The target is a response regulator from a candidate division KSB1 bacterium, possibly one domain of the full protein: MNMLLPNKTAGAPHVMAAVNDLFLRSKITAVAQAAKVDLNVFGDFNRLRAQLSDTPALVLINLGELSPQDVPLLAELLQAGHRVIGFLSHVEVDLARVVRATGCEVMPRSQFFERLPEILLEHANAGAGH

The starting binder is a nanobody, numbered here sequentially along its chain: QVQLQESGGGLVQAGGSLRLSCTTSGLMDYILAMSWFRQAPGEEREFVGAINLRTGSTDYADSVKGRFTISRDNAKNTFYLQMNSLKTEDTAVYYCAAGPIFGNRRAETFAYWGQGTQVTVSS

The two are predicted to dock like this:
Amino acid sequence: MNMLLPNKTAGAPHVMAAVNDLFLRSKITAVAQAAKVDLNVFGDFNRLRAQLSDTPALVLINLGELSPQDVPLLAELLQAGHRVIGFLSHVEVDLARVVRATGCEVMPRSQFFERLPEILLEHANAGAGH
Amino acid sequence: QVQLQESGGGLVQAGGSLRLSCTTSGLMDYILAMSWFRQAPGEEREFVGAINLRTGSTDYADSVKGRFTISRDNAKNTFYLQMNSLKTEDTAVYYCAAGPIFGNRRAETFAYWGQGTQVTVSS
Repeated sequence: MNMLLPNKTAGAPHVMAAVNDLFLRSKITAVAQAAKVDLNVFGDFNRLRAQLSDTPALVLINLGELSPQDVPLLAELLQAGHRVIGFLSHVEVDLARVVRATGCEVMPRSQFFERLPEILLEHANAGAGH
Repeated sequence: QVQLQESGGGLVQAGGSLRLSCTTSGLMDYILAMSWFRQAPGEEREFVGAINLRTGSTDYADSVKGRFTISRDNAKNTFYLQMNSLKTEDTAVYYCAAGPIFGNRRAETFAYWGQGTQVTVSS
């Protein structure tokens, strides 16, 4: 079994999530399975970042678990062509403001999970619709 | 909550010098860049320069390079804009700004702004 070699540069859209909270990981995984979208989940942002390739990915981040020193790195992902969507508690006003300044999409956690099915399907269709 | 307050503006003769200060308060955990912008009446805000809070690297607009210097006093949570060889074209309201990105000159990448301080350069 060669699970240690991710299928980089396969040309299919990558959907990756940096979420440590086990309940939220289960929710994201369930929605991706229902949408028939392949999803890779990582316990932290740096492990996710190490698996990124030249192929544009949809990156989903639990911003509440993000180290402050990693916030500038979100802009690098956008510059590399990735789409980044962060979610957080509505009380994290300063974090939301700063992450928006990087250019990332930011939304409250409840809105994120409400919209997640359409986000995943839109991303999958965009990769196929050329 | 990051708060920024500029000071040090005023009237100065062309060819003269002026030092602006930006005092910061609040948690700077998410901030990588401190920047100066300026705005003349009827114009959009113009990038002047920025400093990377992690490395100390600086970036300056061509119009001020060699004349303006950004520096920081870590002990006082203050950063400065030293303006030398001032020209009448430097007349503007000067703003300090803080954001998560260094190397991007666009105002949209700065999350926090001061109220501004007026600099007037007379001939």

The structures are modelled, and whether each change strengthens, weakens or preserves binding is likewise a computed judgement, not a measurement.

The first variant makes two swaps in the binder, D29S in CDR1 and A111V in CDR3. Predicted affinity decreases, so the starting design remains the baseline. Before the change, the binder's Asp29 packs against the target's Pro68; Ser29 makes only slight contact with Pro68 and the neighboring Gln69. Position 111 hardly changes: Val111, like Ala111, keeps a backbone hydrogen bond to the target's Arg97 and packs against Arg97 and Val98. Elsewhere, the binder's Gln1 and Tyr112 both lose hydrogen bonds to the target's Asp94, and Tyr112 no longer packs against Arg97. The smaller serine probably covers Pro68 less well, though the paired swaps cannot be separated.

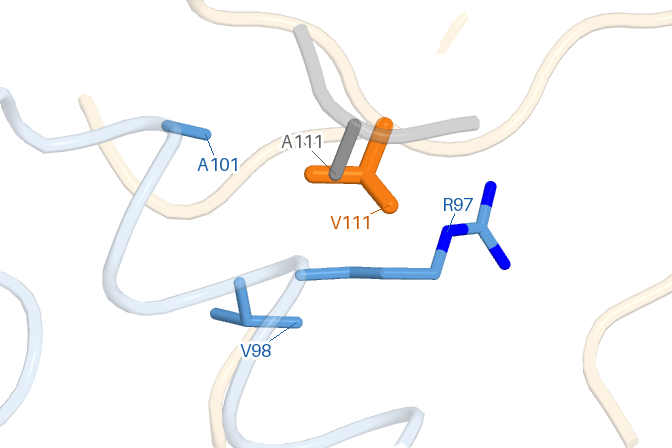
A111V in close-up, with the old side chain in gray, the new one in orange and the target's Arg97, Val98 and Ala101 in blue. In every panel, a dashed line is a polar contact in that particular model; the discussion ignores those that don't recur across predictions.

The next variant places two lysines in CDR3, through the swaps P100K and Y112K. Computed binding goes down by a large margin, and the baseline stands. In the baseline, Pro100 packs against the target's Val98, Ala101 and Thr102, while Tyr112 hydrogen-bonds to Asp94 and packs against Arg97 and Val98. With both lysines in place, the model settles on no trustworthy arrangement, so there are no new contacts to interpret. A likely reason for the drop is charge: one lysine replaces a nonpolar residue facing Val98 and Ala101, and the other brings a positive charge close to the target's own Arg97.

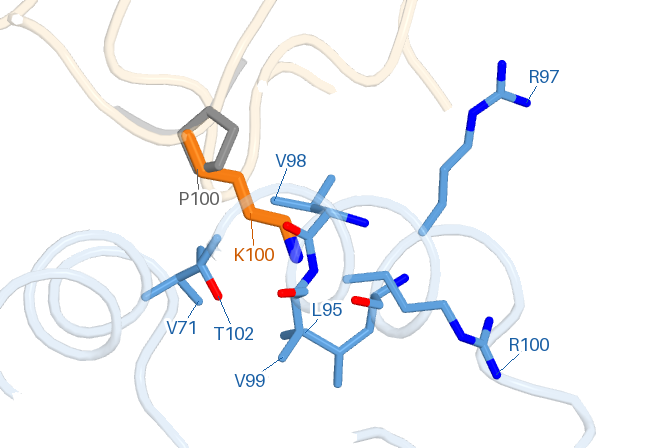
P100K laid onto the earlier design's pose, near the target's Val98, Arg97 and Thr102.

Another variant pairs R54I in CDR2 with T109Y in CDR3. Predicted affinity decreases greatly, and neither swap is kept. Both original residues sit at the margin of the interface: Arg54 lightly meets the target's Gln69 and Pro72, and Thr109 grazes Ala101. The modelled complex is again too uncertain to show what replaces those contacts. Tyrosine is much larger than threonine, so crowding near Ala101 is a possible cause, but the loss of arginine's charge at position 54 could matter as well.

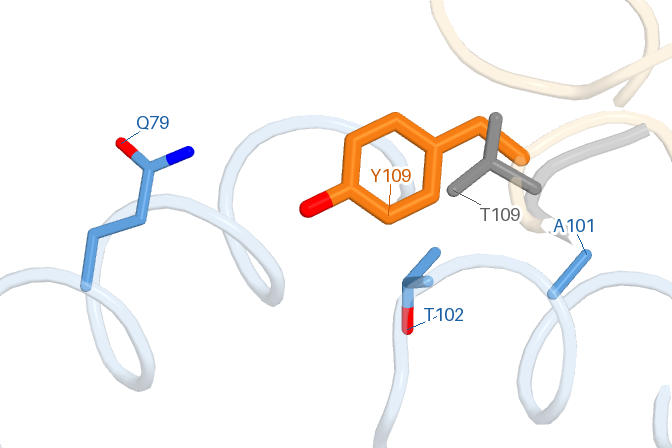
T109Y in close-up, beside the target's Gln79, Ala101 and Thr102.

The following variant combines M28S in CDR1 with A107R in CDR3. Computed binding goes up, and both swaps are carried into a new baseline. Met28 has no lasting contact with the target, whereas Ser28 hydrogen-bonds to the target's Asp94. Position 107 has no steady contact either before or after the change, so the interface offers no explanation for any contribution from Arg107. There are losses too: the binder's Gln1 gives up its backbone hydrogen bond to Asp94, and Tyr112 stops packing against Val98. A small polar residue plausibly suits the acidic Asp94 better than the greasy methionine did, but the gain belongs to the pair.

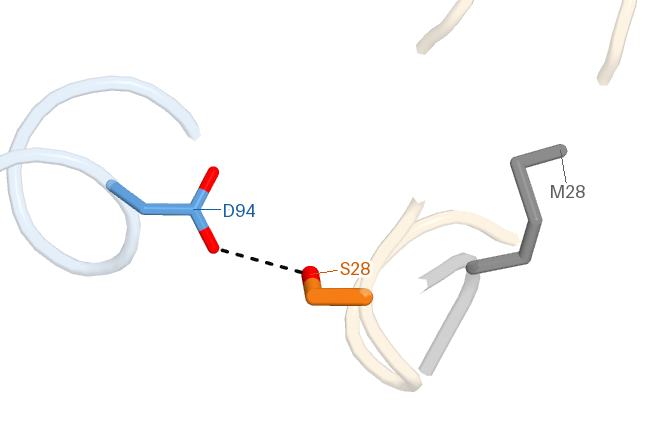
M28S in close-up, with the target's Asp94.

On this new baseline, a variant makes the swaps Y30W in CDR1 and F110H in CDR3. Predicted affinity decreases, and the baseline keeps Tyr30 and Phe110. The contacts alone might have suggested the opposite. Tyr30 packs against the target's Pro68, Val71, Leu95 and Val98; Trp30 holds all four and adds Leu66 and Ser67. Position 110 touches Ala101 only lightly with either side chain. Replacing phenylalanine with the more polar histidine may carry a cost that these contacts do not show, but the pair leaves open which swap is responsible.

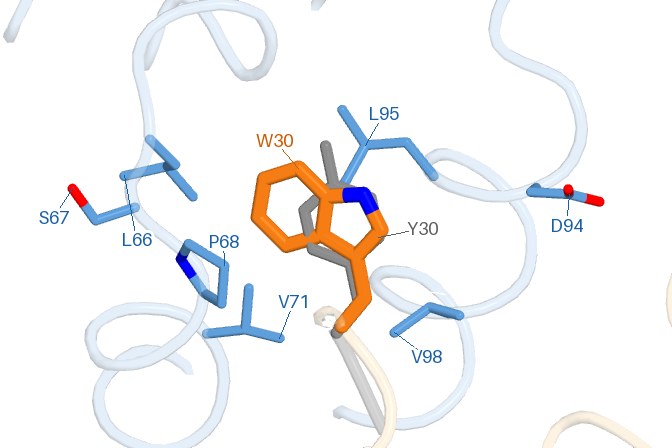
Y30W in close-up, among the target's Leu66, Ser67, Pro68, Val71 and Leu95.

Next come D29N in CDR1 and R54Y in CDR2. Computed binding goes down, so neither is carried forward. Asn29 still packs against the target's Pro68, just as Asp29 does. The clearer change is at position 54, where Arg54 packs against the target's Gln69 in the current baseline and Tyr54 finds no steady partner. The binder's Ile101 gains packing against Pro72, evidently without making up the difference. Losing the long, charged arginine beside polar Gln69 may explain part of the decline.

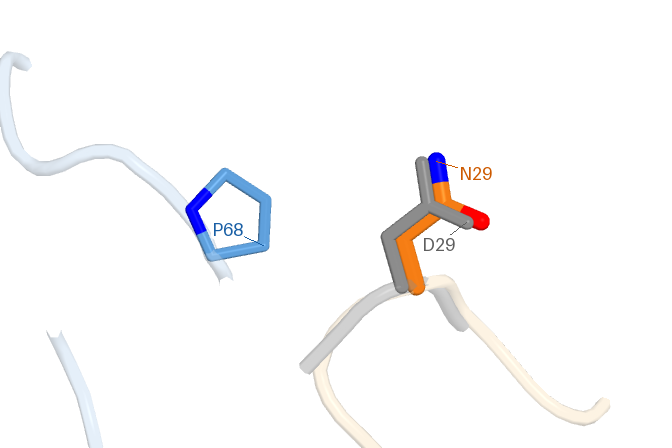
D29N in close-up, next to the target's Pro68.

Position 29 changes again in a variant that joins D29R to Y30W, two neighboring swaps in CDR1. Predicted affinity increases, and both become part of the baseline, alongside Ser28 and Arg107. Arg29 packs against the target's Pro68, as Asp29 did. Trp30 again keeps the four contacts of Tyr30 and reaches Leu66 and Ser67 as well. Around them, the binder's Leu32 gains contact with Pro68 and Ile101 with Pro72, while Pro100 and Ile101 both let go of Thr102. Tryptophan's larger aromatic surface is a plausible source of the gain on this largely nonpolar patch. The same Y30W swap fell short beside Asp29 and His110, so its benefit may depend on its companions.

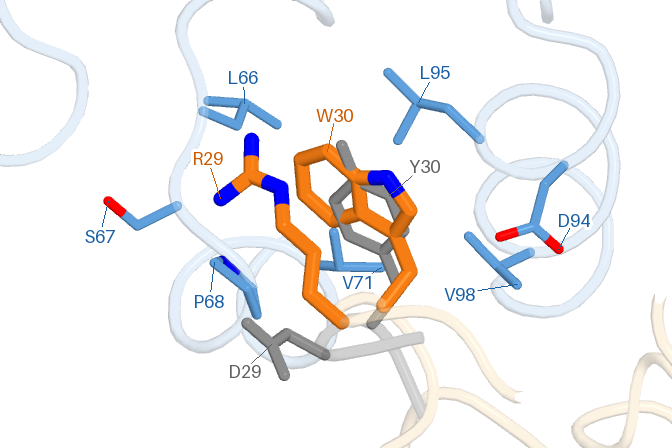
Y30W and D29R in close-up, with the target's Leu66, Ser67, Pro68, Val71 and Leu95.

The next variant makes two small swaps, A33V in CDR1 and T109S in CDR3. Computed binding holds about level, and the baseline is left as it was. Neither Ala33 nor Val33 has a steady contact with the target. Thr109 and Ser109 both touch Ala101 only lightly. Each swap alters size modestly and leaves the contacts as they were, which fits the flat result.

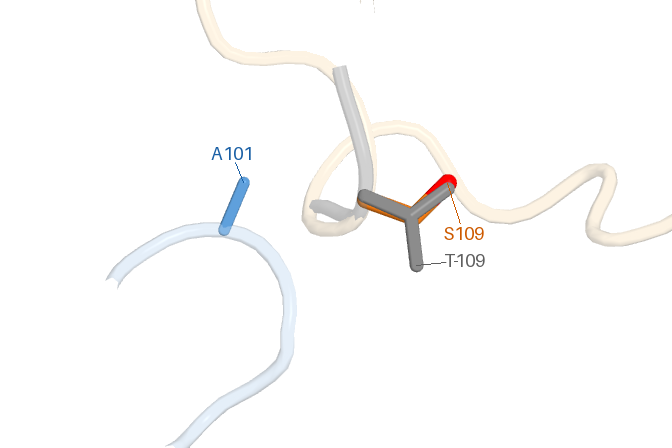
T109S in close-up, near the target's Ala101.

A further variant changes R29Q in CDR1 and P100S in CDR3. Predicted affinity decreases, and the baseline retains Arg29 and Pro100. Gln29 still packs against the target's Pro68, but without arginine's positive charge. In CDR3, Pro100 packs against the target's Val71, Val98 and Ala101, and Ser100 keeps only the two valines. The binder's Leu32 also loses Pro72, while Ser28 gains packing against Asp94. Serine is smaller and more polar than proline, so weaker coverage of a nonpolar surface is a reasonable explanation, though R29Q may share in it.

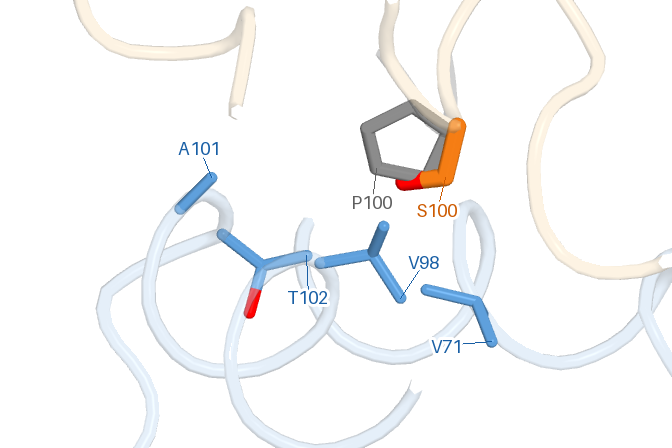
P100S in close-up, facing the target's Val71, Val98, Ala101 and Thr102.

A33V returns in the next variant, this time with F110H in CDR3. Computed binding is essentially unchanged, and the baseline remains in place. Position 33 still lacks a steady target contact, and position 110 still only brushes Ala101, whether it holds phenylalanine or histidine. With so little contact at either site, a neutral result is unsurprising. It also shows that His110 need not be costly in this background, although it was part of a weaker pair before Arg29 arrived.

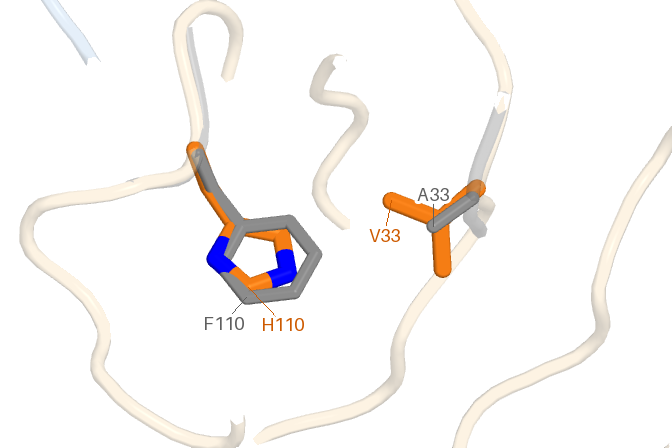
F110H and A33V in close-up, with no target residue near enough to be drawn.

Two CDR1 residues shrink in the variant that carries S28G and L32A. Predicted affinity stays about the same, so the baseline keeps Ser28 and Leu32. This is notable, because both swaps remove visible contacts: Ser28 hydrogen-bonds to the target's Asp94 and Leu32 packs against Pro68 and Pro72, while Gly28 and Ala32 have no steady contact at all. The contact list does not explain why so little is lost. It does caution against assuming that every modelled contact contributes strongly.

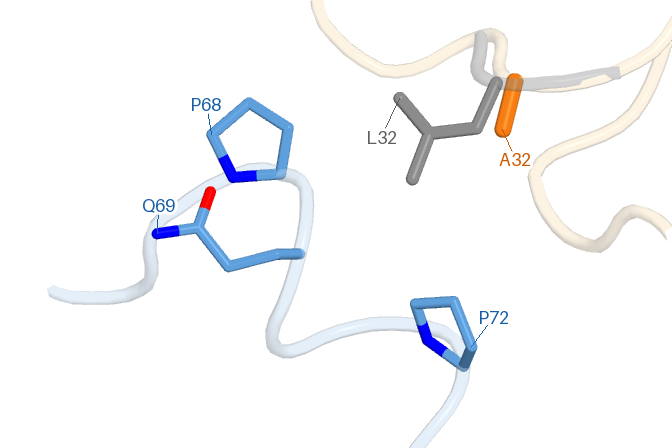
L32A in close-up, beside the target's Pro68, Gln69 and Pro72.

The next variant puts leucine at two aromatic positions in CDR3, F110L and Y112L. Computed binding drops sharply, and both aromatics stay in the baseline. Position 110 again changes little, with light contact to the target's Ala101 before and after. At position 112, Tyr112 hydrogen-bonds to Asp94 and packs against Asp94 and Arg97; Leu112 retains only the packing against Arg97. The binder's Ala111 also loses its backbone hydrogen bond to Arg97, and Ser28 exchanges its hydrogen bond to Asp94 for packing, while Trp30 gains packing there. The most likely reason is that leucine's side chain cannot form the hydrogen bond that tyrosine offers Asp94.

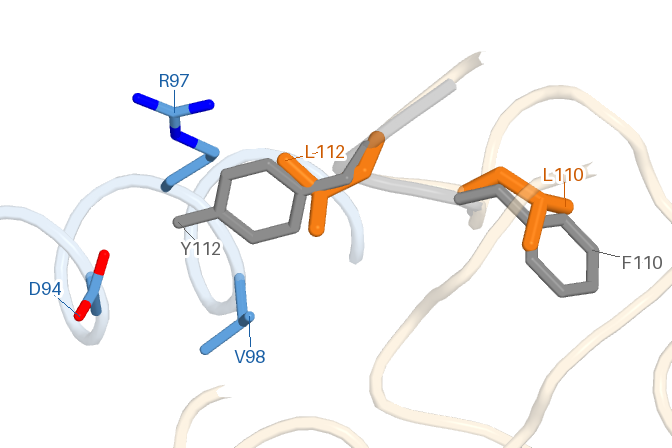
Y112L and F110L in close-up, with the target's Asp94, Arg97 and Val98.

Another variant reverses an earlier change with W30Y in CDR1 and adds F110G in CDR3. Predicted affinity decreases greatly, and the baseline keeps Trp30 and Phe110. Tyr30 holds the target's Pro68, Leu95 and Val98 but loses Leu66, Ser67 and Val71, and the binder's Leu32 lets go of Pro68. Gly110 touches Ala101 as lightly as Phe110 does. The smaller aromatic ring probably covers less of the nonpolar patch, but removing the whole side chain at position 110 may also contribute.

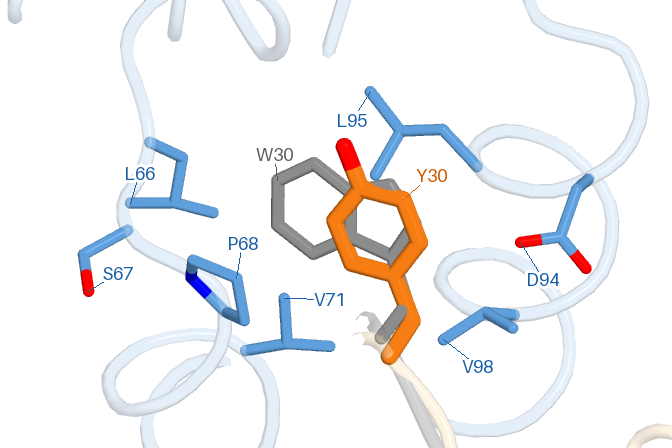
W30Y in close-up in the variant that also carries F110G, with the target's Leu66, Ser67, Pro68 and Val71.

W30Y appears again, now with R54K in CDR2. Computed binding goes down, and the baseline is not altered. This time Tyr30 keeps Val71 along with Pro68, Leu95 and Val98, losing only Leu66 and Ser67. Lys54 preserves both the positive charge and the light contact with the target's Gln69. The binder's Leu32 loses Pro68 and Pro72, while Ile101 gains Thr102. Since position 54 looks so similar before and after, the reduced aromatic surface at position 30 is the likelier cause.

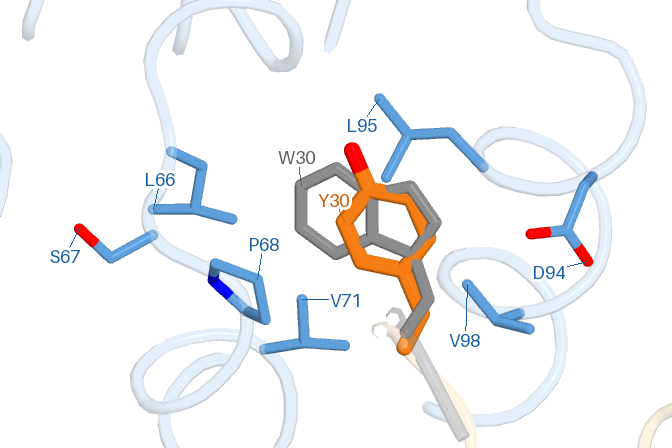
W30Y in close-up in the variant that also carries R54K, with the target's Leu66, Ser67, Val71 and Leu95.

The next variant brings in two flexible nonpolar side chains, R29I in CDR1 and P100M in CDR3. Predicted affinity falls steeply, and the baseline keeps Arg29 and Pro100. In that baseline, Arg29 packs against the target's Pro68, and Pro100 against Val71, Val98 and Ala101. The model gives no reliable placement for the changed interface, so the fate of those contacts is unknown. Methionine is nonpolar like proline, which suggests that greasiness alone may not be enough at position 100, but the loss of arginine's charge at position 29 could equally be to blame.

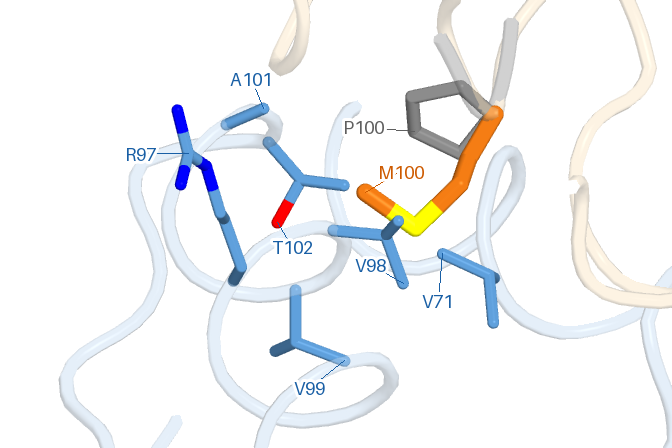
P100M laid onto the earlier design's pose, near the target's Val71, Val98, Ala101 and Thr102.

The best design overall is therefore the baseline carrying M28S, D29R, Y30W and A107R, and its predicted affinity is far above that of the starting nanobody: QVQLQESGGGLVQAGGSLRLSCTTSGLSRWILAMSWFRQAPGEEREFVGAINLRTGSTDYADSVKGRFTISRDNAKNTFYLQMNSLKTEDTAVYYCAAGPIFGNRRRETFAYWGQGTQVTVSS

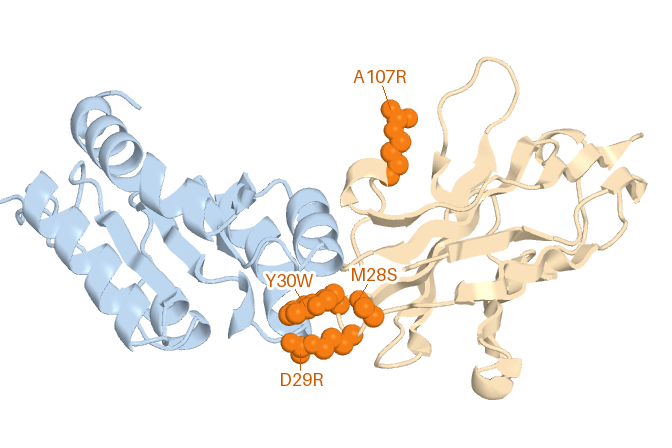
The whole final complex, with the target in pale blue, the binder in pale orange and the four changed side chains as orange spheres.

Taken together, the predictions favor a binder that lays a broad aromatic side chain over the target's nonpolar patch and places polar partners beside Asp94. Position 30 carries much of the first task. Tryptophan spans Leu66 through Val71 as well as Leu95 and Val98, and both returns to tyrosine came with weaker predicted binding, though never as a lone change. Arginine is the favored choice at position 29: serine and asparagine in place of the original aspartate, and glutamine and isoleucine in place of arginine, all appeared in weaker pairs.

In CDR3, the predictions favor keeping Pro100 against Val71, Val98 and Ala101, and Tyr112 beside Asp94 and Arg97. Lysine, serine and methionine at position 100, and lysine and leucine at position 112, all came with losses, again in company. Ala111 adds a backbone hydrogen bond to Arg97 and is best left alone, since the one variant to change it lost ground. Arg54 also merits caution, because isoleucine, tyrosine and lysine there each belonged to a weaker pair.

Other positions look more forgiving. Valine at 33 and serine at 109 were neutral, and histidine at 110 was neutral in the later background, although leucine and glycine at 110 accompanied large losses. Ser28 and Leu32 make visible contacts, yet trimming both together changed little. What to avoid, then, is extra positive charge near Arg97, loss of aromatic surface at position 30, and confidence that a contact matters simply because the model shows it.